# Fitting a minibinder to a HemN C-terminal domain

How can a small protein cover exposed phenylalanine, methionine and leucine side chains when charged residues lie all around them? Burying nonpolar surface helps binding, but burying a charge without a partner is costly. This site poses that problem on a HemN C-terminal domain-containing protein from an unclassified Candidatus Omnitrophota organism. Every structure and binding effect here is computed, not measured.

Target sequence: MNPELRSRLASAANDAQTREVITFFFRDHPQGASFDGLKEMLFLHDAFEETQMTELVDQGILIFDGKRYKLAPTARQILDRDATILMDEFLRE

Starting minibinder, 84 residues: SKLYNFLDFLASWASDVPEFAAVALEAMAAVASGEATPEELDGYLARMIEIAQRIVDEAGDPDDDDVVRLRPAKEVLQKYRAKQ

Structure prediction before any mutation:
Amino acid sequence: MNPELRSRLASAANDAQTREVITFFFRDHPQGASFDGLKEMLFLHDAFEETQMTELVDQGILIFDGKRYKLAPTARQILDRDATILMDEFLRE
Amino acid sequence: SKLYNFLDFLASWASDVPEFAAVALEAMAAVASGEATPEELDGYLARMIEIAQRIVDEAGDPDDDDVVRLRPAKEVLQKYRAKQ
Repeated sequence: MNPELRSRLASAANDAQTREVITFFFRDHPQGASFDGLKEMLFLHDAFEETQMTELVDQGILIFDGKRYKLAPTARQILDRDATILMDEFLRE
Repeated sequence: SKLYNFLDFLASWASDVPEFAAVALEAMAAVASGEATPEELDGYLARMIEIAQRIVDEAGDPDDDDVVRLRPAKEVLQKYRAKQ
């Protein structure tokens, strides 16, 4: 398992909108979506920009195939073992 | 509030498990009322844990969709309560 990716994943999930996007690809749409499709299916804040998606790709959390974003297989494997990563923020003081 | 946001996440996370999600929504309403005591709020968390545990026990299969959904929720709920 990649501890740097696990750490980046946990840090990304601290942001509510990023957590919602990761959860969407993990739980609801493993097949992925375009940015426009994602925005239509999730009621994300208007300030949520595609650069935030490309940052998740750069971090190894998502992959992009030229049309669709989806959860990177390595990130999916981490979440399959421990989905509580998506909930860690609620335990912080 | 952090509790409200946590319950909101759980209601969404387990939306395909209606019995659990319904208690999370009820707890959110109690938080939003501003009139629930800490004991009443903890009671909601305990009910959610009990529901999750029962469903996990009744399924008997770690790969069951409800189990996959509720096991991490139960774990985080237990940790949340321990920190209060």

The binder initially meets the target with helices 1 and 4. Each design mutates the parent, meaning the best binder so far, and is compared with it. Mutations always refer to the binder, and target residues are identified as such.

## 1. K2A/N5T/D16V

Lys2, in helix 1, rests on target Phe90 and hydrogen bonds to the backbone of target Arg92. Asn5 grazes the same ring, while loop residue Asp16 has no lasting contact.

The result is a large predicted loss, with no reliable binding pose. Alanine can supply neither lysine's reach nor its side-chain hydrogen bond, which may contribute.

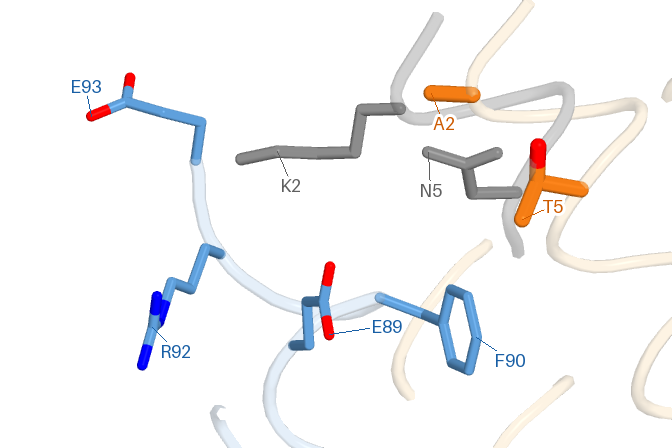
K2A and N5T near target Glu89, Phe90, Arg92 and Glu93, with old side chains gray, new ones orange and target residues blue. Dashes in these pictures mark polar contacts in a single prediction; the text counts only contacts that most of the models share.

## 2. K2N/W13Y/V76Q

Alongside Lys2, this design changes Trp13, which lies against target Thr23, Phe26, Ala83 and Met87, and Val76, which meets target Thr84, Met87 and Leu91 from helix 4.

Predicted affinity falls sharply, and the binder cannot be placed with confidence. A smaller ring and a polar amide plausibly cover this mostly nonpolar surface less well.

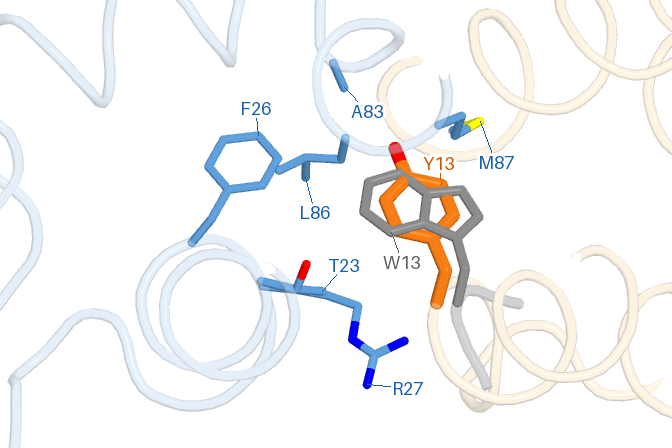
W13Y beside target Thr23, Phe26, Arg27, Ala83 and Met87.

## 3. F9T/S15E/Y80F

Phe9 nestles against target Arg19, Met87 and Phe90. Ser15 only brushes target Arg27, as Tyr80 does target Phe90 and Leu91.

The combination is computed to be strongly unfavorable and yields no dependable complex. Threonine is probably too short and polar to fill the space that Phe9 occupies.

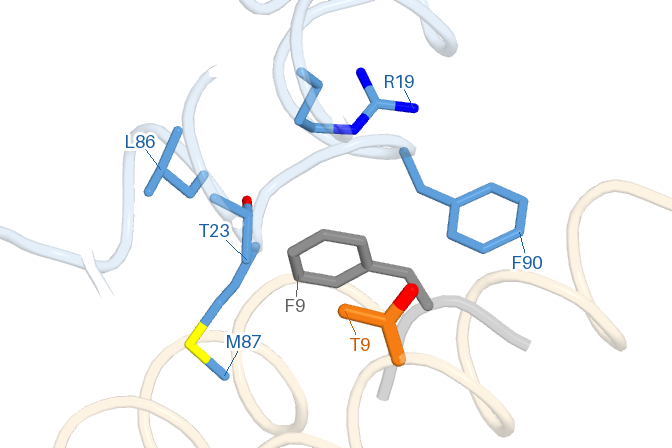
F9T among target Arg19, Thr23, Leu86, Met87 and Phe90.

## 4. F6E/F9M/R69Q/K79H

Phe6 and Phe9 both touch target Phe90. In helix 4, Arg69 leans on the like-charged target Arg27, and Lys79 lies along target Leu91.

Predicted binding is greatly reduced, leaving the pose uncertain. Glutamate at position 6 is a reasonable suspect, since it brings a charge to a hydrophobic contact.

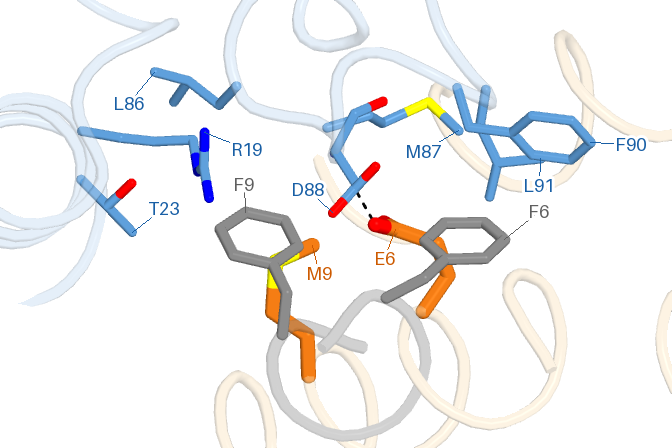
F9M and F6E near target Arg19, Met87, Asp88, Phe90 and Leu91.

## 5. N5L/F6V/V76Q/K83E

Asn5 and Phe6 border target Phe90, and Val76 sits on the neighboring nonpolar patch. Lys83 contacts target Leu91 and hydrogen bonds to its backbone.

This design is far inferior by the score, and no convincing pose emerges. Glutamate cannot donate lysine's hydrogen bond, and the changes at positions 6 and 76 may weaken packing.

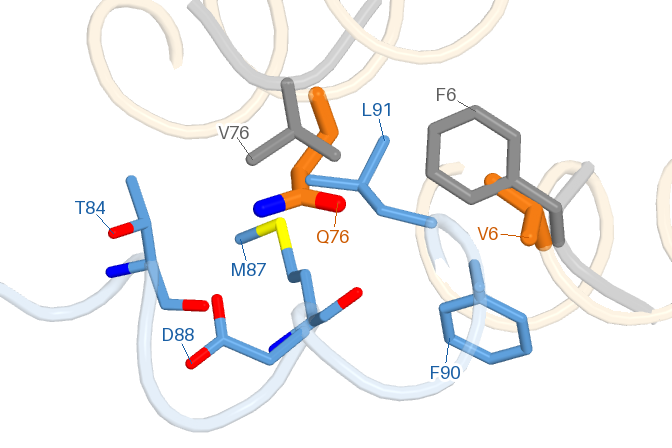
V76Q and F6V, overlaid on the parent's pose, near target Thr84, Met87, Phe90 and Leu91.

## 6. K2L/F6L/L10V/D16N

Lys2 and Phe6 share target Phe90, Leu10 lightly touches target Met87, and Asp16 has no stable partner.

A steep predicted loss follows, without a trustworthy model of the complex. Removing the amine of Lys2 or putting beta-branched valine into helix 1 could matter, but the effects cannot be separated.

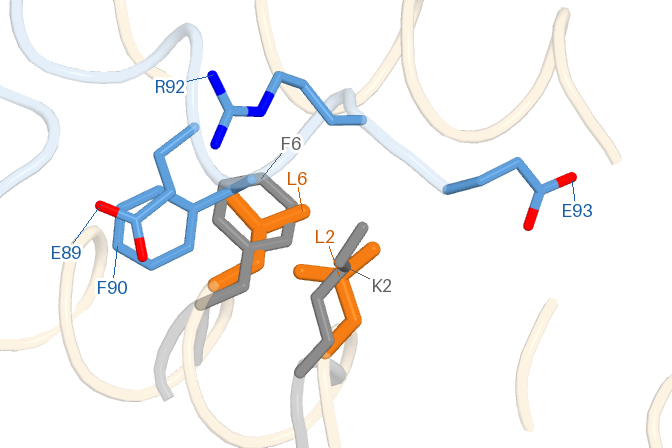
K2L and F6L near target Glu89, Phe90, Arg92 and Glu93.

## 7. F9A/R69T/A73S/E75A

Phe9 spans target Arg19, Met87 and Phe90, while Arg69 adjoins target Arg27. Ala73 skims target Met87, and Glu75 rests on target Thr84.

Predicted affinity drops far below the parent's, and the docking is unresolved. As with threonine, a small residue at position 9 would likely leave a gap.

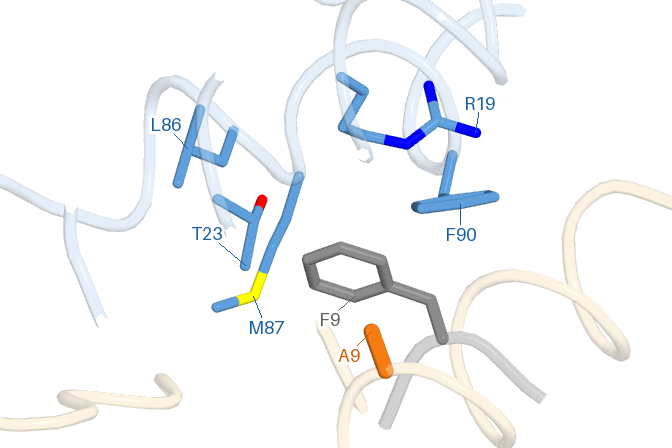
F9A, overlaid on the parent's pose, beside target Arg19, Leu86, Met87 and Phe90.

## 8. S12H/R69S

Both positions face target Arg27. Ser12 hardly reaches it, whereas Arg69 presses one positive side chain against another.

The pair gives a predicted gain and becomes the parent. His12 hydrogen bonds to target Asp28, and Ser69 to target Arg27. Relieving repulsion may help, although glutamine and threonine also removed that charge in combinations that fared badly. The new histidine contact may matter as much.

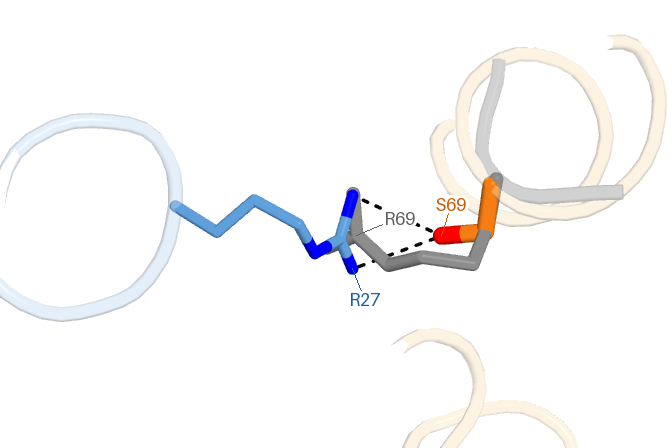
R69S beside target Arg27.

## 9. H12W/S69R/P72N

His12 and Ser69 hold the hydrogen bonds just described, and Pro72, in helix 4, sits against target Ala83.

Predicted binding is improved, and all these mutations are carried forward. The binder shifts on the target. Trp12 lies against target Phe26 and Arg27, while the restored Arg69 now hydrogen bonds to the backbone of target Asp80. Asn72 bonds to the backbone of target Arg81 and touches target Asp82.

Phe9 leaves target Arg19 for target Ala83 and Leu86, and Asn5 settles onto target Phe90. Trp13 gives up target Thr23 and Arg27 and bonds to the backbone of target Leu79 and Asp80. Arginine seems to suit position 69 once it has an acceptor in place of a like charge.

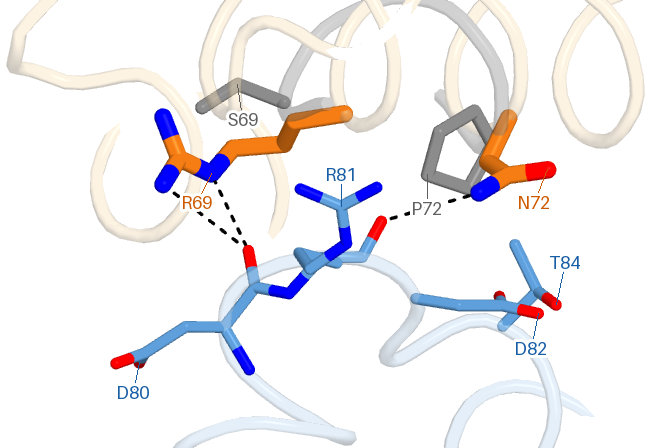
P72N and S69R, with the old binder overlaid on the new pose, near target Asp80, Arg81, Asp82 and Thr84.

## 10. K2W/F6V/D63W/V76L

Lys2, Phe6 and Val76 retain their earlier partners. In the shifted pose, loop residue Asp63 holds target Arg81 through a salt bridge and a backbone hydrogen bond.

These mutations are computed to be highly unfavorable, and no clear pose is found. Tryptophan cannot preserve the salt bridge, which is one possible cause.

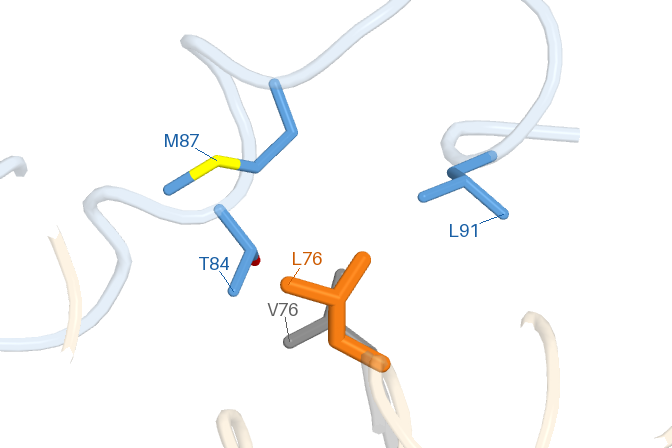
V76L facing target Thr84, Met87 and Leu91.

## 11. K2F/V68Q

Lys2 links target Phe90 with the backbone of target Arg92. Val68, in helix 4, lies against target Arg81.

Predicted binding is severely reduced, and the binder's placement is in doubt. Phenylalanine cannot hydrogen bond through its side chain, while glutamine may fit less snugly along the arginine's carbon chain.

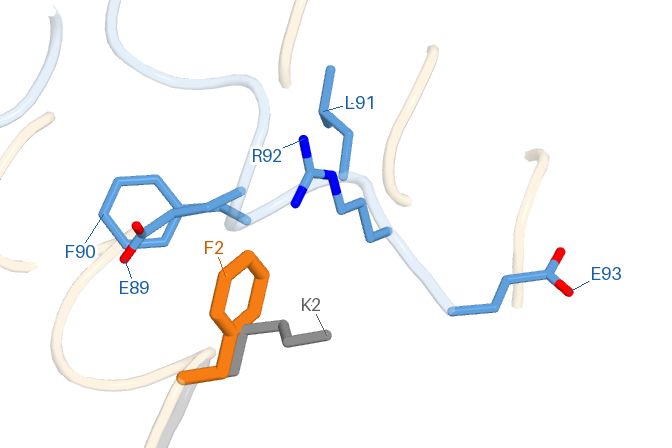
K2F, overlaid on the parent's pose, near target Glu89, Phe90, Leu91, Arg92 and Glu93.

## 12. A14M/I49E/Q53E/V76A

Ala14 in helix 1, and Ile49 and Gln53 in helix 3, make no persistent contact. Val76 covers target Thr84, Met87 and Leu91.

Predicted binding is essentially unchanged, so the parent stays. Ala76 scarcely reaches those residues, and the other substitutions remain out of contact. Phe6 gains target Leu91, and Arg69 rests on target Asp80 and Arg81. This may offset the lost Asp63 salt bridge and the separation of Trp13 from target Phe26 and Leu79.

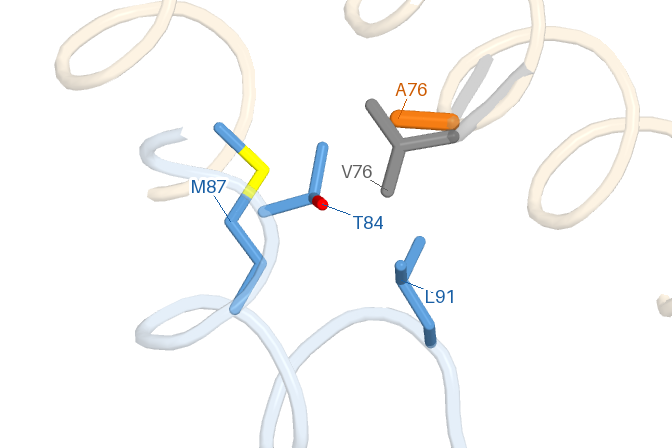
V76A opposite target Thr84, Met87 and Leu91.

## 13. F6Y/L10V/R69E

Phe6 contacts target Phe90, Leu10 now sits firmly on target Met87, and Arg69 bonds to the backbone of target Asp80.

Predicted affinity falls a long way, with no credible pose. Glutamate cannot donate that hydrogen bond and could repel the aspartate, while valine shortens the reach toward the methionine.

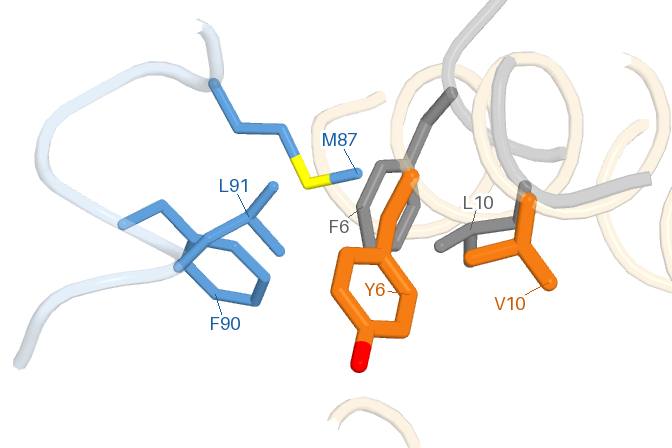
F6Y and L10V near target Met87, Phe90 and Leu91.

## 14. W13F/D63W

Trp13 touches target Phe26, Asp82, Ala83, Thr84 and Met87, besides bonding to the target backbone. Asp63 pairs with target Arg81.

The design is much inferior by the score and lacks a well-defined complex. Phenylalanine has no ring NH and tryptophan no negative charge, so either mutation could remove a polar anchor.

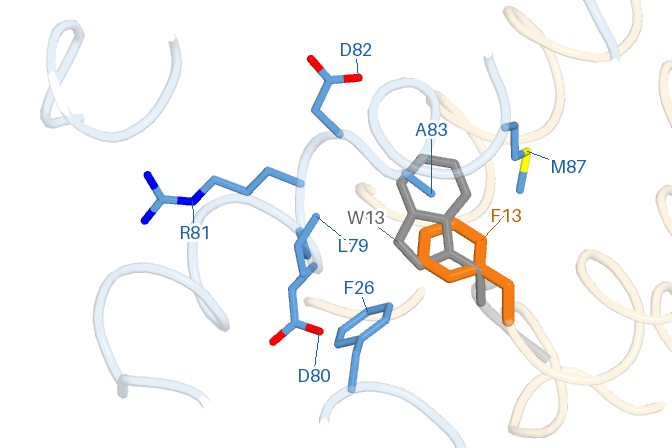
W13F among target Phe26, Leu79, Asp80, Asp82, Ala83 and Met87.

## 15. G43A/R69K/V76A

Gly43, in helix 3, has no regular target partner. Arg69 bonds to target Asp80, and Val76 covers its nonpolar patch.

The outcome is a predicted loss. Lys69 only grazes target Asp80 and Arg81, Ala76 makes faint contact, and Ala43 makes none. Phe6 again gains target Leu91, while Trp13 loses target Thr84. Because design 12 tolerates V76A, the missing arginine hydrogen bond is a likelier explanation, though G43A could also contribute.

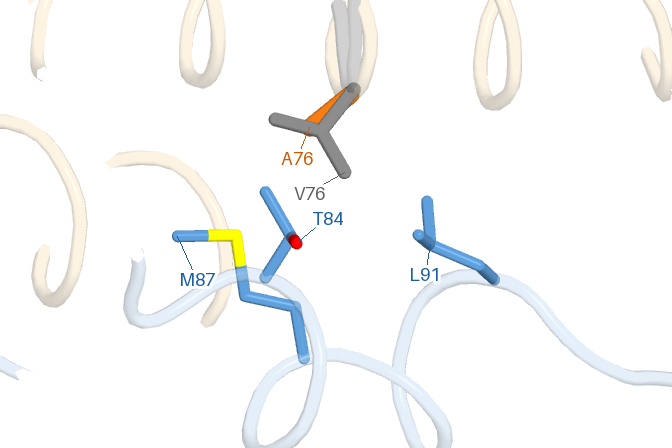
V76A alongside target Thr84, Met87 and Leu91.

## 16. K2R/D65E/V76A/K83R

Asp65, in helix 4, forms a salt bridge with target Arg81. Lys2 bonds to the backbone of target Arg92, while Val76 and Lys83 both touch target Leu91.

Although every charge is conserved, predicted binding is markedly reduced. Arg2 bonds to the backbone of target Glu89 instead, and Arg83 to that of target Leu91. Ala76 makes little contact, Glu65 loses target Arg81, and Trp13 loses its hydrogen bonds to the target backbone. New contacts from Asn72 to target Ala83 and Thr84 apparently cannot compensate, suggesting that geometry matters as well as charge.

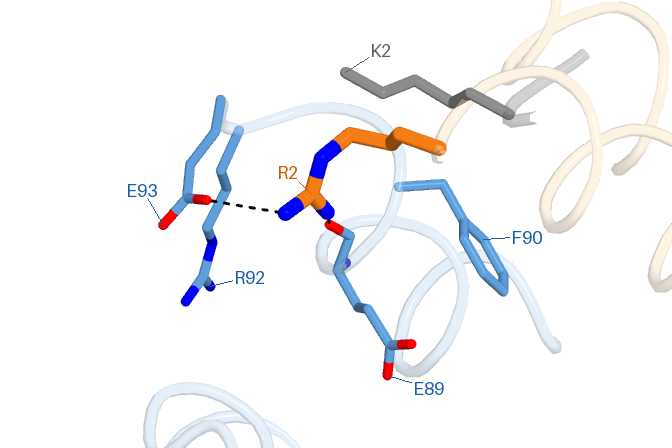
K2R near target Glu89, Phe90, Arg92 and Glu93.

## 17. K2E/F6L/W13Y

All these positions lie in helix 1, with Lys2 and Phe6 on target Phe90 and Trp13 between target Phe26 and Met87.

The set produces a large predicted loss. Glu2 loses the hydrogen bond and nearly leaves the ring, and Leu6 has no consistent contact. Tyr13 keeps target Asp80, Ala83 and Met87 but covers less than tryptophan. Arg69 gains a salt bridge to target Asp80, while Asn72 and Lys83 lose packing. Reversing a charge near the target's acidic end and shrinking the central ring are both plausible causes.

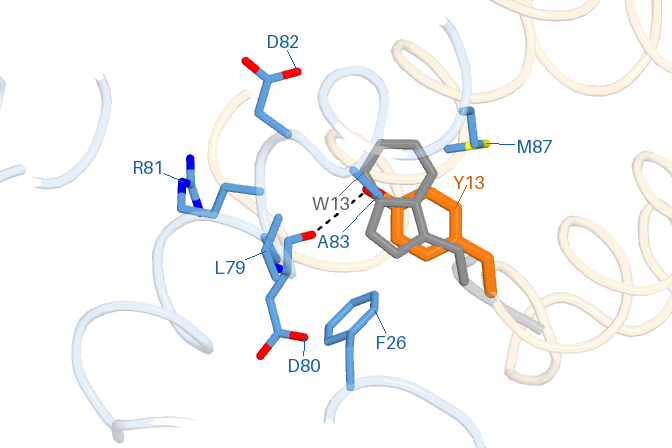
W13Y beside target Phe26, Leu79, Asp80, Ala83 and Met87.

## 18. N5R/F6L/F9M/V76F

Asn5 and Phe6 touch target Phe90. Phe9 contacts target Ala83, Leu86, Met87 and Phe90, and Val76 meets target Thr84, Met87 and Leu91.

Predicted affinity rises, and these mutations are kept. Arg5 forms a salt bridge with target Glu89 while it and Leu6 lie against target Phe90. Met9 reaches target Phe26, Leu86 and Met87, as Trp13 releases target Phe26 and Leu79. Phe76 brings a larger surface to valine's partners.

The added charge pair and redistributed packing may explain the gain, but no single mutation can be credited. F6L and F9M both appeared in earlier losing designs, so a losing combination does not condemn each member.

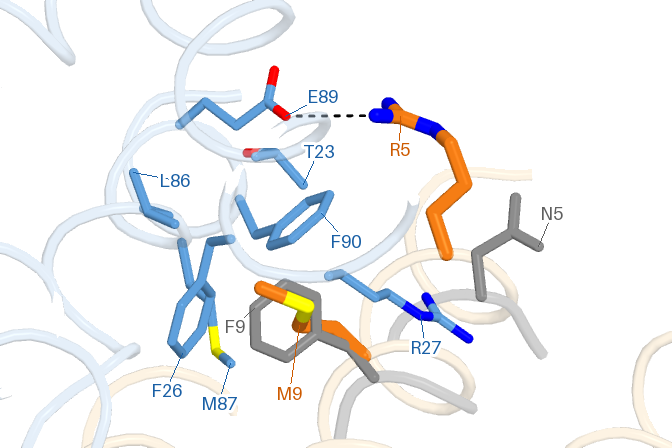
F9M and N5R near target Phe26, Leu86, Met87, Glu89 and Phe90.

## What this target wants

Design 18 is the best overall, with a confidently modelled interface and predicted binding far better than at the start. It carries N5R/F6L/F9M/S12W/P72N/V76F.

Final sequence: SKLYRLLDMLAWWASDVPEFAAVALEAMAAVASGEATPEELDGYLARMIEIAQRIVDEAGDPDDDDVVRLRNAKEFLQKYRAKQ

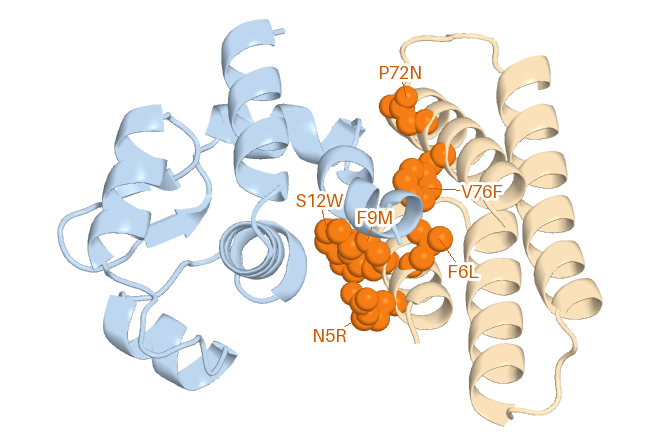
The final complex, with the target pale blue, the binder pale orange and side chains that differ from the start as orange spheres.

The predictions favor hydrophobic cover over target Phe26, Leu86, Met87, Phe90 and Leu91. The binder supplies it with leucine or phenylalanine at 6, methionine or phenylalanine at 9, Leu10, Trp12, Trp13 and Phe76, backed by Lys79, Tyr80 and Lys83. Position 76 can accept alanine in some settings, but appears only in losing designs as glutamine.

Around that core, they favor well-placed polar partners. Binder Arg5 pairs with target Glu89, Asp8 with target Arg27, and Asp63 and Asp65 with target Arg81. Binder Trp13, Arg69 and Asn72 hydrogen bond to the target backbone at Asp80 and Arg81.

Every design that replaces binder Lys2, Trp13 or Asp63 shows a large predicted loss, although always alongside other mutations. The predictions therefore favor keeping them, and avoiding small residues at position 9, acidic residues at 2, 6 or 69, and charge-conserving swaps that put a polar partner out of reach.